# Antibody Fv variants against a Streptomyces monooxygenase

A lone glutamate stood out among the many aliphatic residues at the site on the target, a Streptomyces antibiotic biosynthesis monooxygenase. It sat on a helix and formed a salt bridge with a light-chain lysine of the starting Fv.

Target sequence: MPVVVATVRTKPGRREDVLAAFRRHTPAVHAEPGCLLYAVHSGEDRVTVIENWADQASLDAHSAGPALEAIGAEIAEALAAPVDVAVLQPVPAGEPGKDRLPQT

Starting Fv: VH: QVQLVQSGAEVKKPGASVKVSCKASGYTSLSYYINWVRQAPGQGLEWMGEILIFSSAAYYDEKFQGRVTMTRDTSISTAYMELSRLRSDDTAVYYCARKELWGGTGFAYWGQGTTVTVSS VL: DIQMTQSPSFLSASVGDRVTITCRASQSISNYLAWYQQKPEKAPKRLIYKASNLDSGVPSRFSGSGSGTEFTLTISSLQPEDFATYYCQQYLKKPFTFGQGTKLEIK

The two are predicted to dock like this:
Amino acid sequence: MPVVVATVRTKPGRREDVLAAFRRHTPAVHAEPGCLLYAVHSGEDRVTVIENWADQASLDAHSAGPALEAIGAEIAEALAAPVDVAVLQPVPAGEPGKDRLPQT
Amino acid sequence: QVQLVQSGAEVKKPGASVKVSCKASGYTSLSYYINWVRQAPGQGLEWMGEILIFSSAAYYDEKFQGRVTMTRDTSISTAYMELSRLRSDDTAVYYCARKELWGGTGFAYWGQGTTVTVSS
Amino acid sequence: DIQMTQSPSFLSASVGDRVTITCRASQSISNYLAWYQQKPEKAPKRLIYKASNLDSGVPSRFSGSGSGTEFTLTISSLQPEDFATYYCQQYLKKPFTFGQGTKLEIK
Repeated sequence: MPVVVATVRTKPGRREDVLAAFRRHTPAVHAEPGCLLYAVHSGEDRVTVIENWADQASLDAHSAGPALEAIGAEIAEALAAPVDVAVLQPVPAGEPGKDRLPQT
Repeated sequence: QVQLVQSGAEVKKPGASVKVSCKASGYTSLSYYINWVRQAPGQGLEWMGEILIFSSAAYYDEKFQGRVTMTRDTSISTAYMELSRLRSDDTAVYYCARKELWGGTGFAYWGQGTTVTVSS
Repeated sequence: DIQMTQSPSFLSASVGDRVTITCRASQSISNYLAWYQQKPEKAPKRLIYKASNLDSGVPSRFSGSGSGTEFTLTISSLQPEDFATYYCQQYLKKPFTFGQGTKLEIK
């Protein structure tokens, strides 16, 4: 179950434009098969998305899908740097239920 | 400094396959594509396809559909292009090139090229 | 598919000359156009992206302009190291396509 952490560094004054793009398209991402979590977070001059996908096939379909393409097209001019993307695996340890991302 | 280093030259017979590697070094987030571009002797540049590194999603030019497979191994920062059922007109230098996920950058970084010779 | 047509295919010029290379797209590519320089036995090197953005480390004598379907690369004062083949490329819509190239030779 891959976990993705994607951080968008935004140009000065452009963070709200990036948040608006994610707000418009997040419902479509949530409807994608195998989307377990797609959670957008804001910080100083950045927007970070924490994602959890059921399997590699679901992540592959998302990465080629129309929602991600639309987000990319809408935010391209607002980027201060290349998007930082990490693909991660959970490391089970300690109390069950506190060592993994929340499920709805 | 991002650098792309490709595998060495290959000589193949018609009908064989070739698999070219492209290893990235320097700071590398996974937020990029590796594109594959070839150049036949004395000819221009021909795009073959691309793969998004944080996933296994690939897109191939229709000309190569069914003969090309693009893969990657993120644990060793390496992308691969495999071309099957080779013919003499597949003789070319094969380049890998990096395009950032977003930002409209074009192909900022290129590998040194891999010569593939297909002789009958 | 979007076809890219460069002109001229060959250009002979002297050191110090101003040269212009034109690239035309068969349909609008907005400003998603790059220019590459390629020397014999070498990989292409990006000079310009987004039609007019000069890559870092590229001399200021290089400039790009245009949008939509017509684009130009200009070298304001040729230097000996500028003799090479130049390619334009669209990267708006897959398949990404290159112009046929312009070979710039010393007169």

All structures and binding changes were predicted computationally, and none was measured at the bench. Numbering runs sequentially along each chain, without an antibody scheme. Binder residues are marked heavy or light, and all others belong to the target. Each candidate was built on and compared with the reference, the best design so far.

## Candidate 1

Heavy S29->V replaced a CDR-H1 serine that hydrogen-bonded to the backbone of V83 and V85 and rested against D84. Predicted binding was about the same, and the starting Fv remained the reference. Valine only grazed V83 and D84, and heavy L30 lost its backbone hydrogen bond to V85. The contacts did not explain this tolerance.

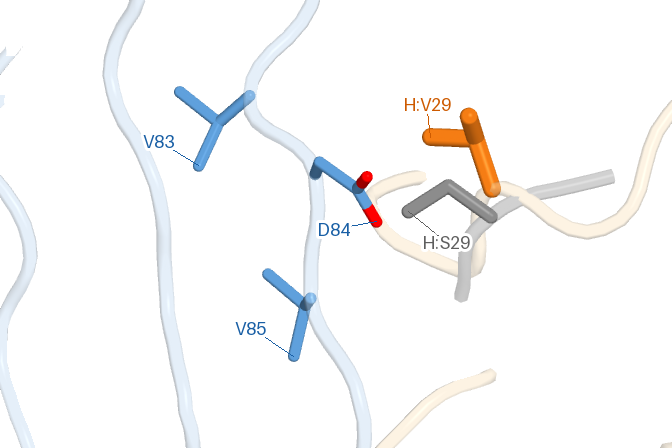
Heavy S29->V beside V83, D84 and V85, with the old side chain gray, the new one orange and target residues blue. These views use one predicted model apiece and draw its polar contacts as dashes; the discussion ignores those that don't recur across predictions.

## Candidate 2

Heavy F54->A/S55->L changed CDR-H2, where phenylalanine lay against S63, V85 and V87, while serine touched D60 and hydrogen-bonded to S63. This was a poorer predicted binder, with no reliable placement on the target. Losing the ring, the hydroxyl or both may have been responsible.

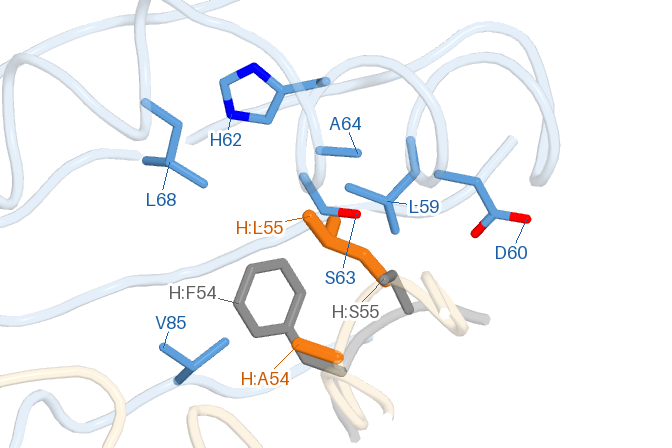
Heavy F54->A/S55->L overlaid on the reference pose near D60, S63 and V85.

## Candidate 3

Heavy F54->Q/S55->Q put glutamines at the same two positions, which faced D60, S63, V85 and V87. The pair was predicted to destabilize the complex greatly. No dependable pose emerged, but flexible amides probably made poor stand-ins for a hydrophobic ring and a compact hydroxyl.

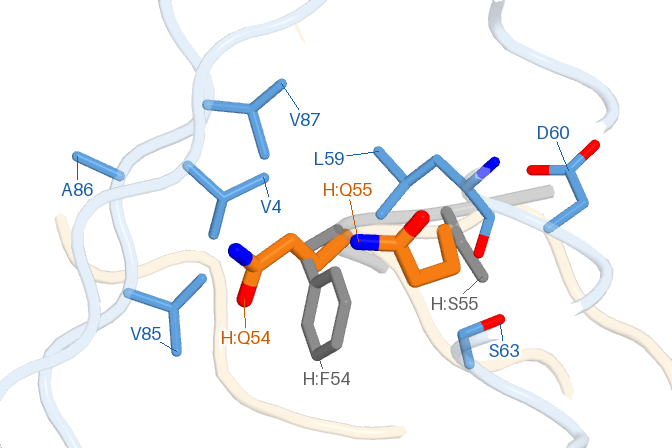
Heavy F54->Q/S55->Q overlaid on the reference pose near D60, S63, V85 and V87.

## Candidate 4

Heavy L30->Y altered a CDR-H1 residue that paired backbone to backbone with V85 and leaned on V87. Predicted binding hardly moved, so the reference stood. Tyrosine kept both contacts, although heavy S29 lost its hydrogen bond to V83. Another large, mostly nonpolar side chain could apparently do the leucine's job.

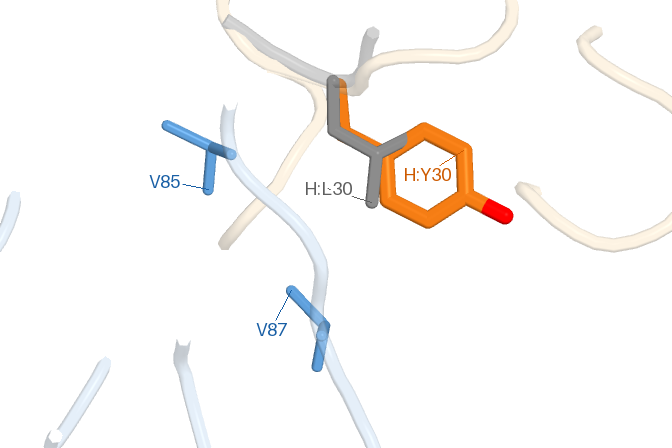
Heavy L30->Y beside V85 and V87.

## Candidate 5

Heavy W102->Q removed the CDR-H3 tryptophan nestled against L68, G72, I75 and V83. The result was a poorer predicted binder whose position was uncertain. Glutamine likely could not cover this nonpolar patch as the broad indole had.

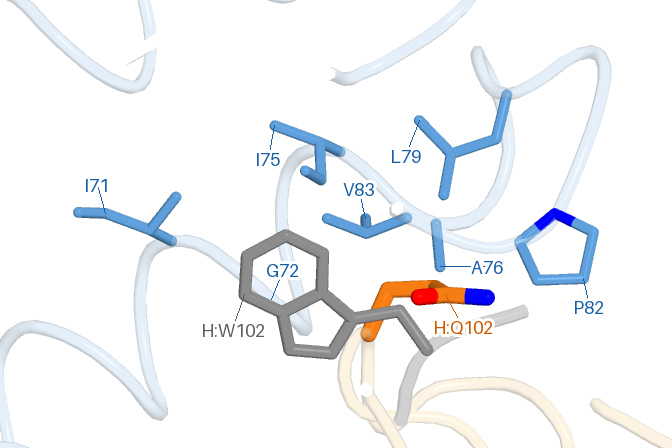
Heavy W102->Q with I71, G72, I75 and V83.

## Candidate 6

Heavy S31->F/S56->Q replaced two serines. The first, in CDR-H1, touched V83 and V85 and hydrogen-bonded to the V83 backbone; the second, in CDR-H2, hydrogen-bonded to D60 through both backbone and side chain. Together the substitutions were predicted to destabilize the complex, and the pose was unresolved. Crowding by phenylalanine or disrupted bonding to D60 could account for this.

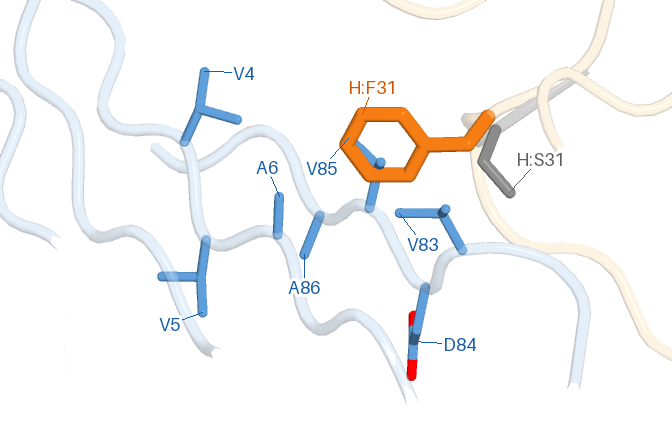
Heavy S31->F overlaid on the reference pose near V83, D84 and V85.

## Candidate 7

Heavy A57->L enlarged a CDR-H2 alanine that just brushed D60, S63 and A64. Leucine made a poorer predicted binder, which could not be placed with confidence. There may have been too little room beside the helix for a branched side chain.

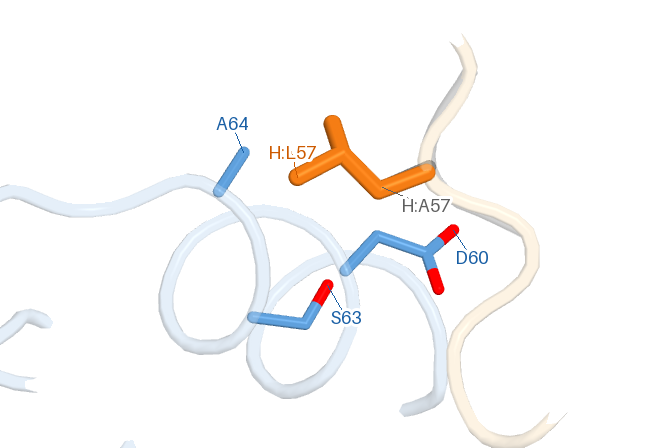
Heavy A57->L overlaid on the reference pose near D60, S63 and A64.

## Candidate 8

Heavy S31->F/S56->G again changed the serines bonded to V83 and D60. This combination was a far poorer predicted binder and had no trustworthy pose. It differed from candidate 6 only at heavy position 56, where glycine may have further loosened the loop.

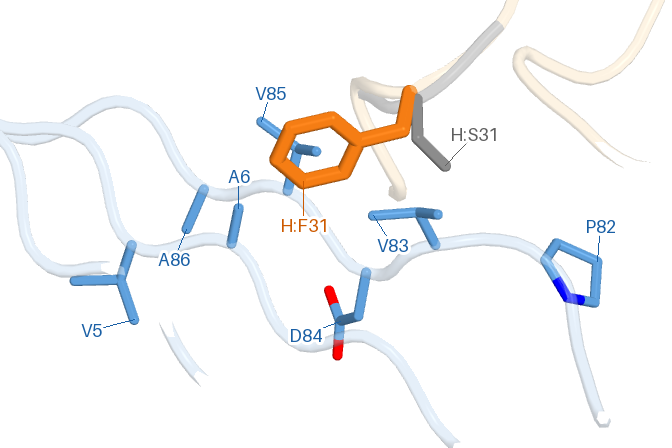
Heavy S31->F overlaid on the reference pose near P82, V83 and V85.

## Candidate 9

Heavy Y27->F/G103->Y removed a CDR-H1 hydroxyl that hydrogen-bonded to D84 and enlarged a CDR-H3 glycine that skimmed A76 and L79. The pair was predicted to stabilize the complex, and this candidate became the reference. Heavy F27 had no stable target contact, but heavy Y103 lay along L79, A81 and P82, and light Y32 gained a hydrogen bond to E77. Covering the target loop plausibly helped, although the two substitutions were not separated here.

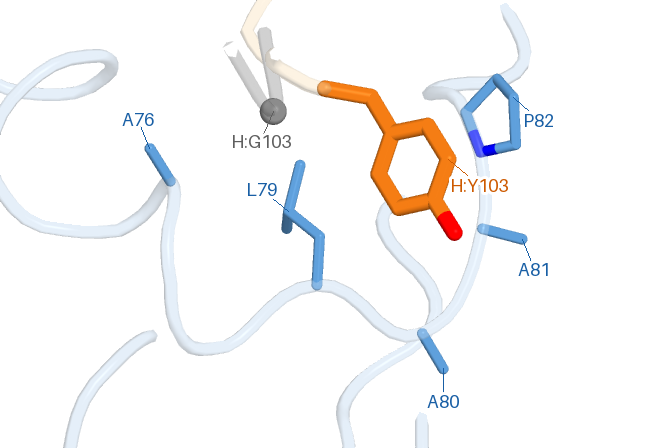
Heavy G103->Y beside A76, L79, A80, A81 and P82.

## Candidate 10

Heavy E100->R/light K50->H changed a CDR-H3 glutamate resting on P82 and the CDR-L2 lysine salt-bridged to E77. A far poorer predicted binder resulted, with no clear binding mode. Histidine, shorter and mostly neutral, probably could not sustain the bridge, and arginine may also have fitted badly.

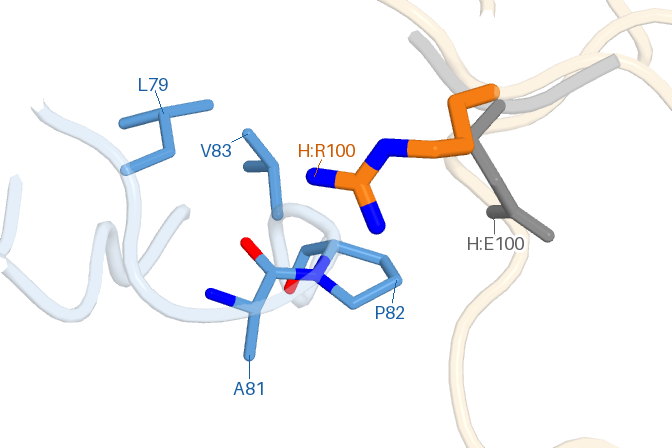
Heavy E100->R overlaid on the reference pose near L79, A81, P82 and V83.

## Candidate 11

Heavy Y103->S took away the ring lying on L79, A81 and P82. Predicted binding was essentially unchanged, and the reference kept its tyrosine. Serine made no lasting contact, heavy E100 left P82, and light Y32 lost its bond to E77. Meanwhile heavy L52 reached S63 and heavy W102 reached I71. Either these contacts compensated, or the ring mattered less than candidate 9 suggested.

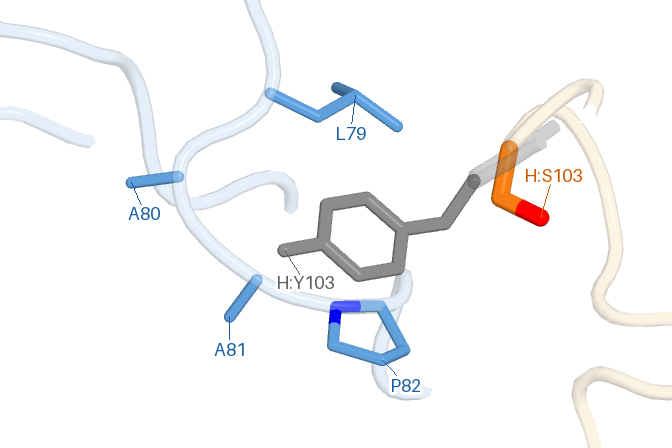
Heavy Y103->S beside L79, A80, A81 and P82.

## Candidate 12

Heavy S31->D put a charge in place of the serine that touched V83 and V85 and bonded to the V83 backbone. It was predicted to destabilize the complex severely, leaving the pose undefined. A carboxylate would likely be unwelcome among valines and backbone carbonyls.

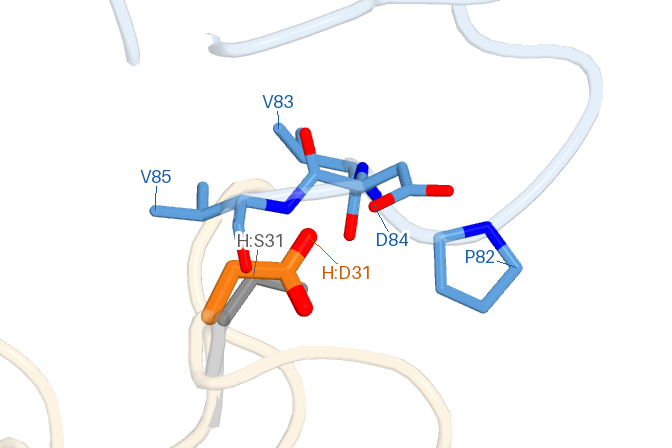
Heavy S31->D overlaid on the reference pose near V83, D84 and V85.

## Candidate 13

Heavy S55->T/S56->M replaced the CDR-H2 serines hydrogen-bonded to S63 and D60, respectively. The candidate was a poorer predicted binder. It adopted a different pose, in which threonine grazed A73 and methionine found no consistent partner. The two serines may have helped set the Fv's orientation.

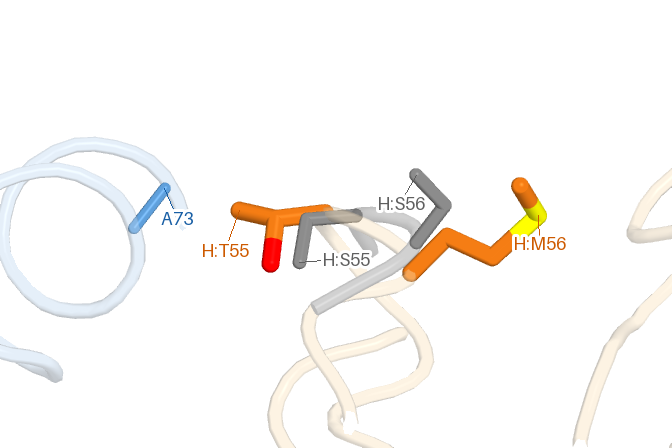
Heavy S55->T/S56->M near A73, with the reference binder overlaid on the new pose.

## Candidate 14

Heavy S31->G removed the side chain that sat against V83 and V85 and hydrogen-bonded to the V83 backbone. This was a far better predicted binder and became the reference. Glycine touched both valines only lightly, while heavy L101 in CDR-H3 gained contact with V83. Removing the side chain may have let the Fv settle more snugly, consistent with the setbacks for aspartate and both phenylalanine-containing pairs at this position.

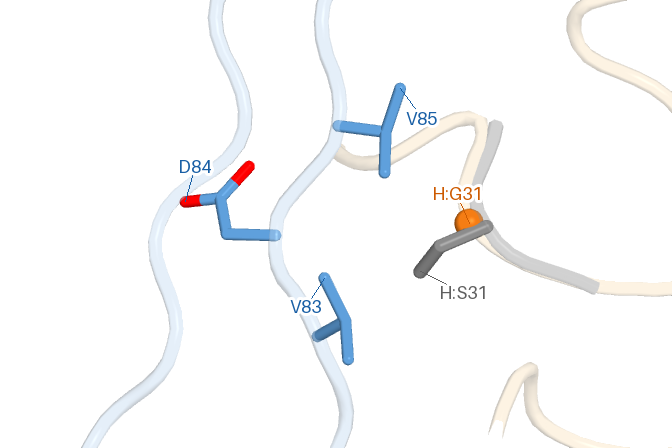
Heavy S31->G beside V83, D84 and V85.

## Candidate 15

Heavy L30->G/F54->S stripped away the leucine that contacted V85 and V87 and the phenylalanine now resting on L59, S63 and V85. These substitutions were predicted to destabilize the complex strongly. No reliable pose remained, probably because too much hydrophobic surface was lost.

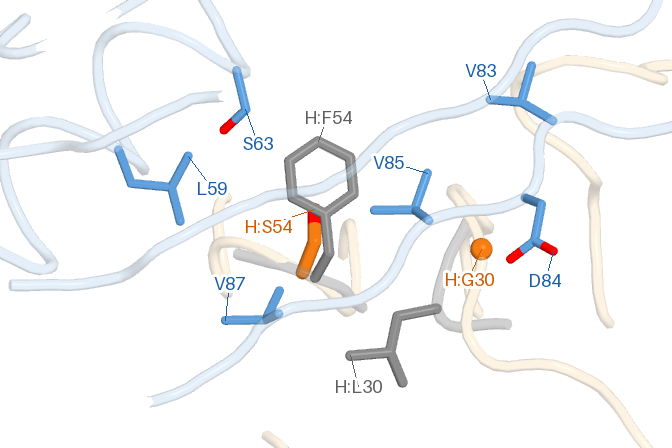
Heavy L30->G/F54->S overlaid on the reference pose near L59, S63, V85 and V87.

## Candidate 16

Heavy L30->H changed only the leucine, which paired with the V85 backbone and covered V87. Histidine gave a far poorer predicted binder with an uncertain pose. Tyrosine had been tolerated in an earlier background, so polarity seemed a likelier cause than ring size.

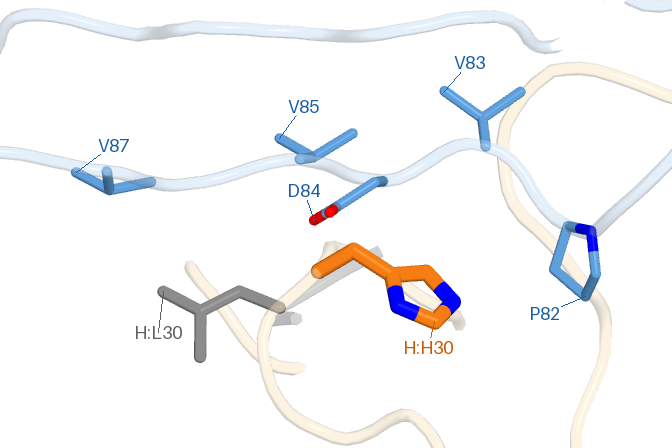
Heavy L30->H with V83, D84, V85 and V87.

## Candidate 17

Heavy F54->R/E100->R put arginines in place of the ring on L59, S63 and V85 and the glutamate on P82. The outcome was a far poorer predicted binder that could not be reliably positioned. A charge on the largely nonpolar patch may have been costly, but heavy E100->R, shared with candidate 10, could also have contributed.

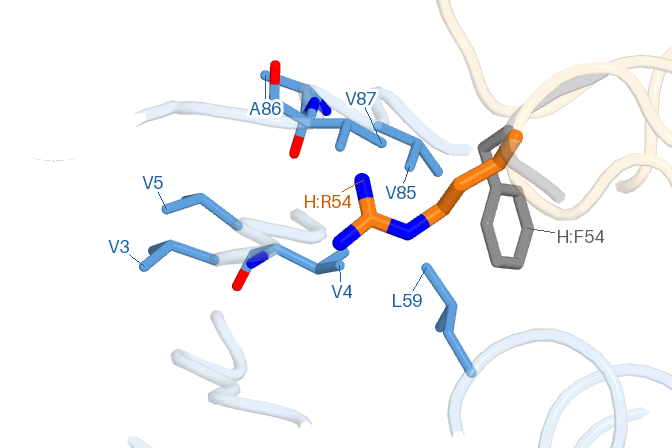
Heavy F54->R overlaid on the reference pose near L59, V85 and V87.

## The final design and what the predictions favored

Candidate 14 was the best overall, carrying heavy Y27->F/S31->G/G103->Y. It was a far better predicted binder than the starting Fv, though confidence in its modelled interface was only moderate.

Final Fv: VH: QVQLVQSGAEVKKPGASVKVSCKASGFTSLGYYINWVRQAPGQGLEWMGEILIFSSAAYYDEKFQGRVTMTRDTSISTAYMELSRLRSDDTAVYYCARKELWYGTGFAYWGQGTTVTVSS VL: DIQMTQSPSFLSASVGDRVTITCRASQSISNYLAWYQQKPEKAPKRLIYKASNLDSGVPSRFSGSGSGTEFTLTISSLQPEDFATYYCQQYLKKPFTFGQGTKLEIK

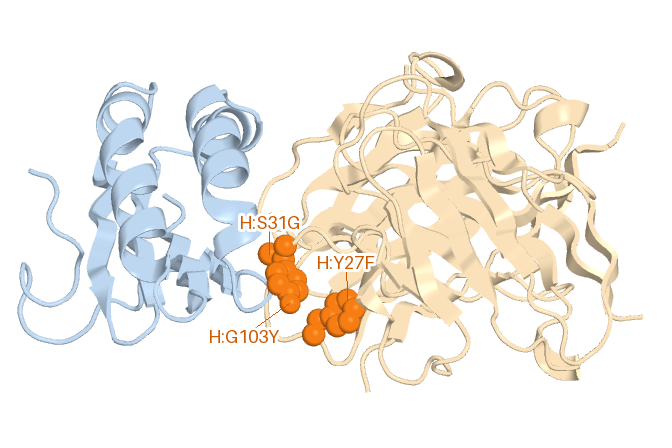
The whole final complex, with the target pale blue, the binder pale orange and side chains that differ from the start as orange spheres.

Along the target's V83 to V87 stretch, the predictions favored glycine at heavy 31, the clearest single gain, and a large, mostly nonpolar residue at heavy 30 whose backbone paired with V85. Heavy S29 added hydrogen bonds, though valine was tolerated.

They also favored aromatic rings on the hydrophobic patches, with heavy F54 over L59 and V85 and heavy W102 over L68, I75 and V83. Beside the D60 helix, small residues fared best: hydrogen-bonding serines at heavy 55 and 56, and alanine at heavy 57. Heavy E100 on P82, heavy L101 on V83, and light Y32 and light K50 on E77 extended the interface, while heavy 103 accepted tyrosine or serine. The evidence for heavy 54, 55, 56 and 100 and light 50 came only from paired substitutions.

The predictions argued against bulk or negative charge at heavy 31, histidine at heavy 30, a larger side chain at heavy 57, and combinations that placed arginine at heavy 100. They likewise disfavored giving up the rings at heavy 54 and 102 or the polar contacts with D60 and S63.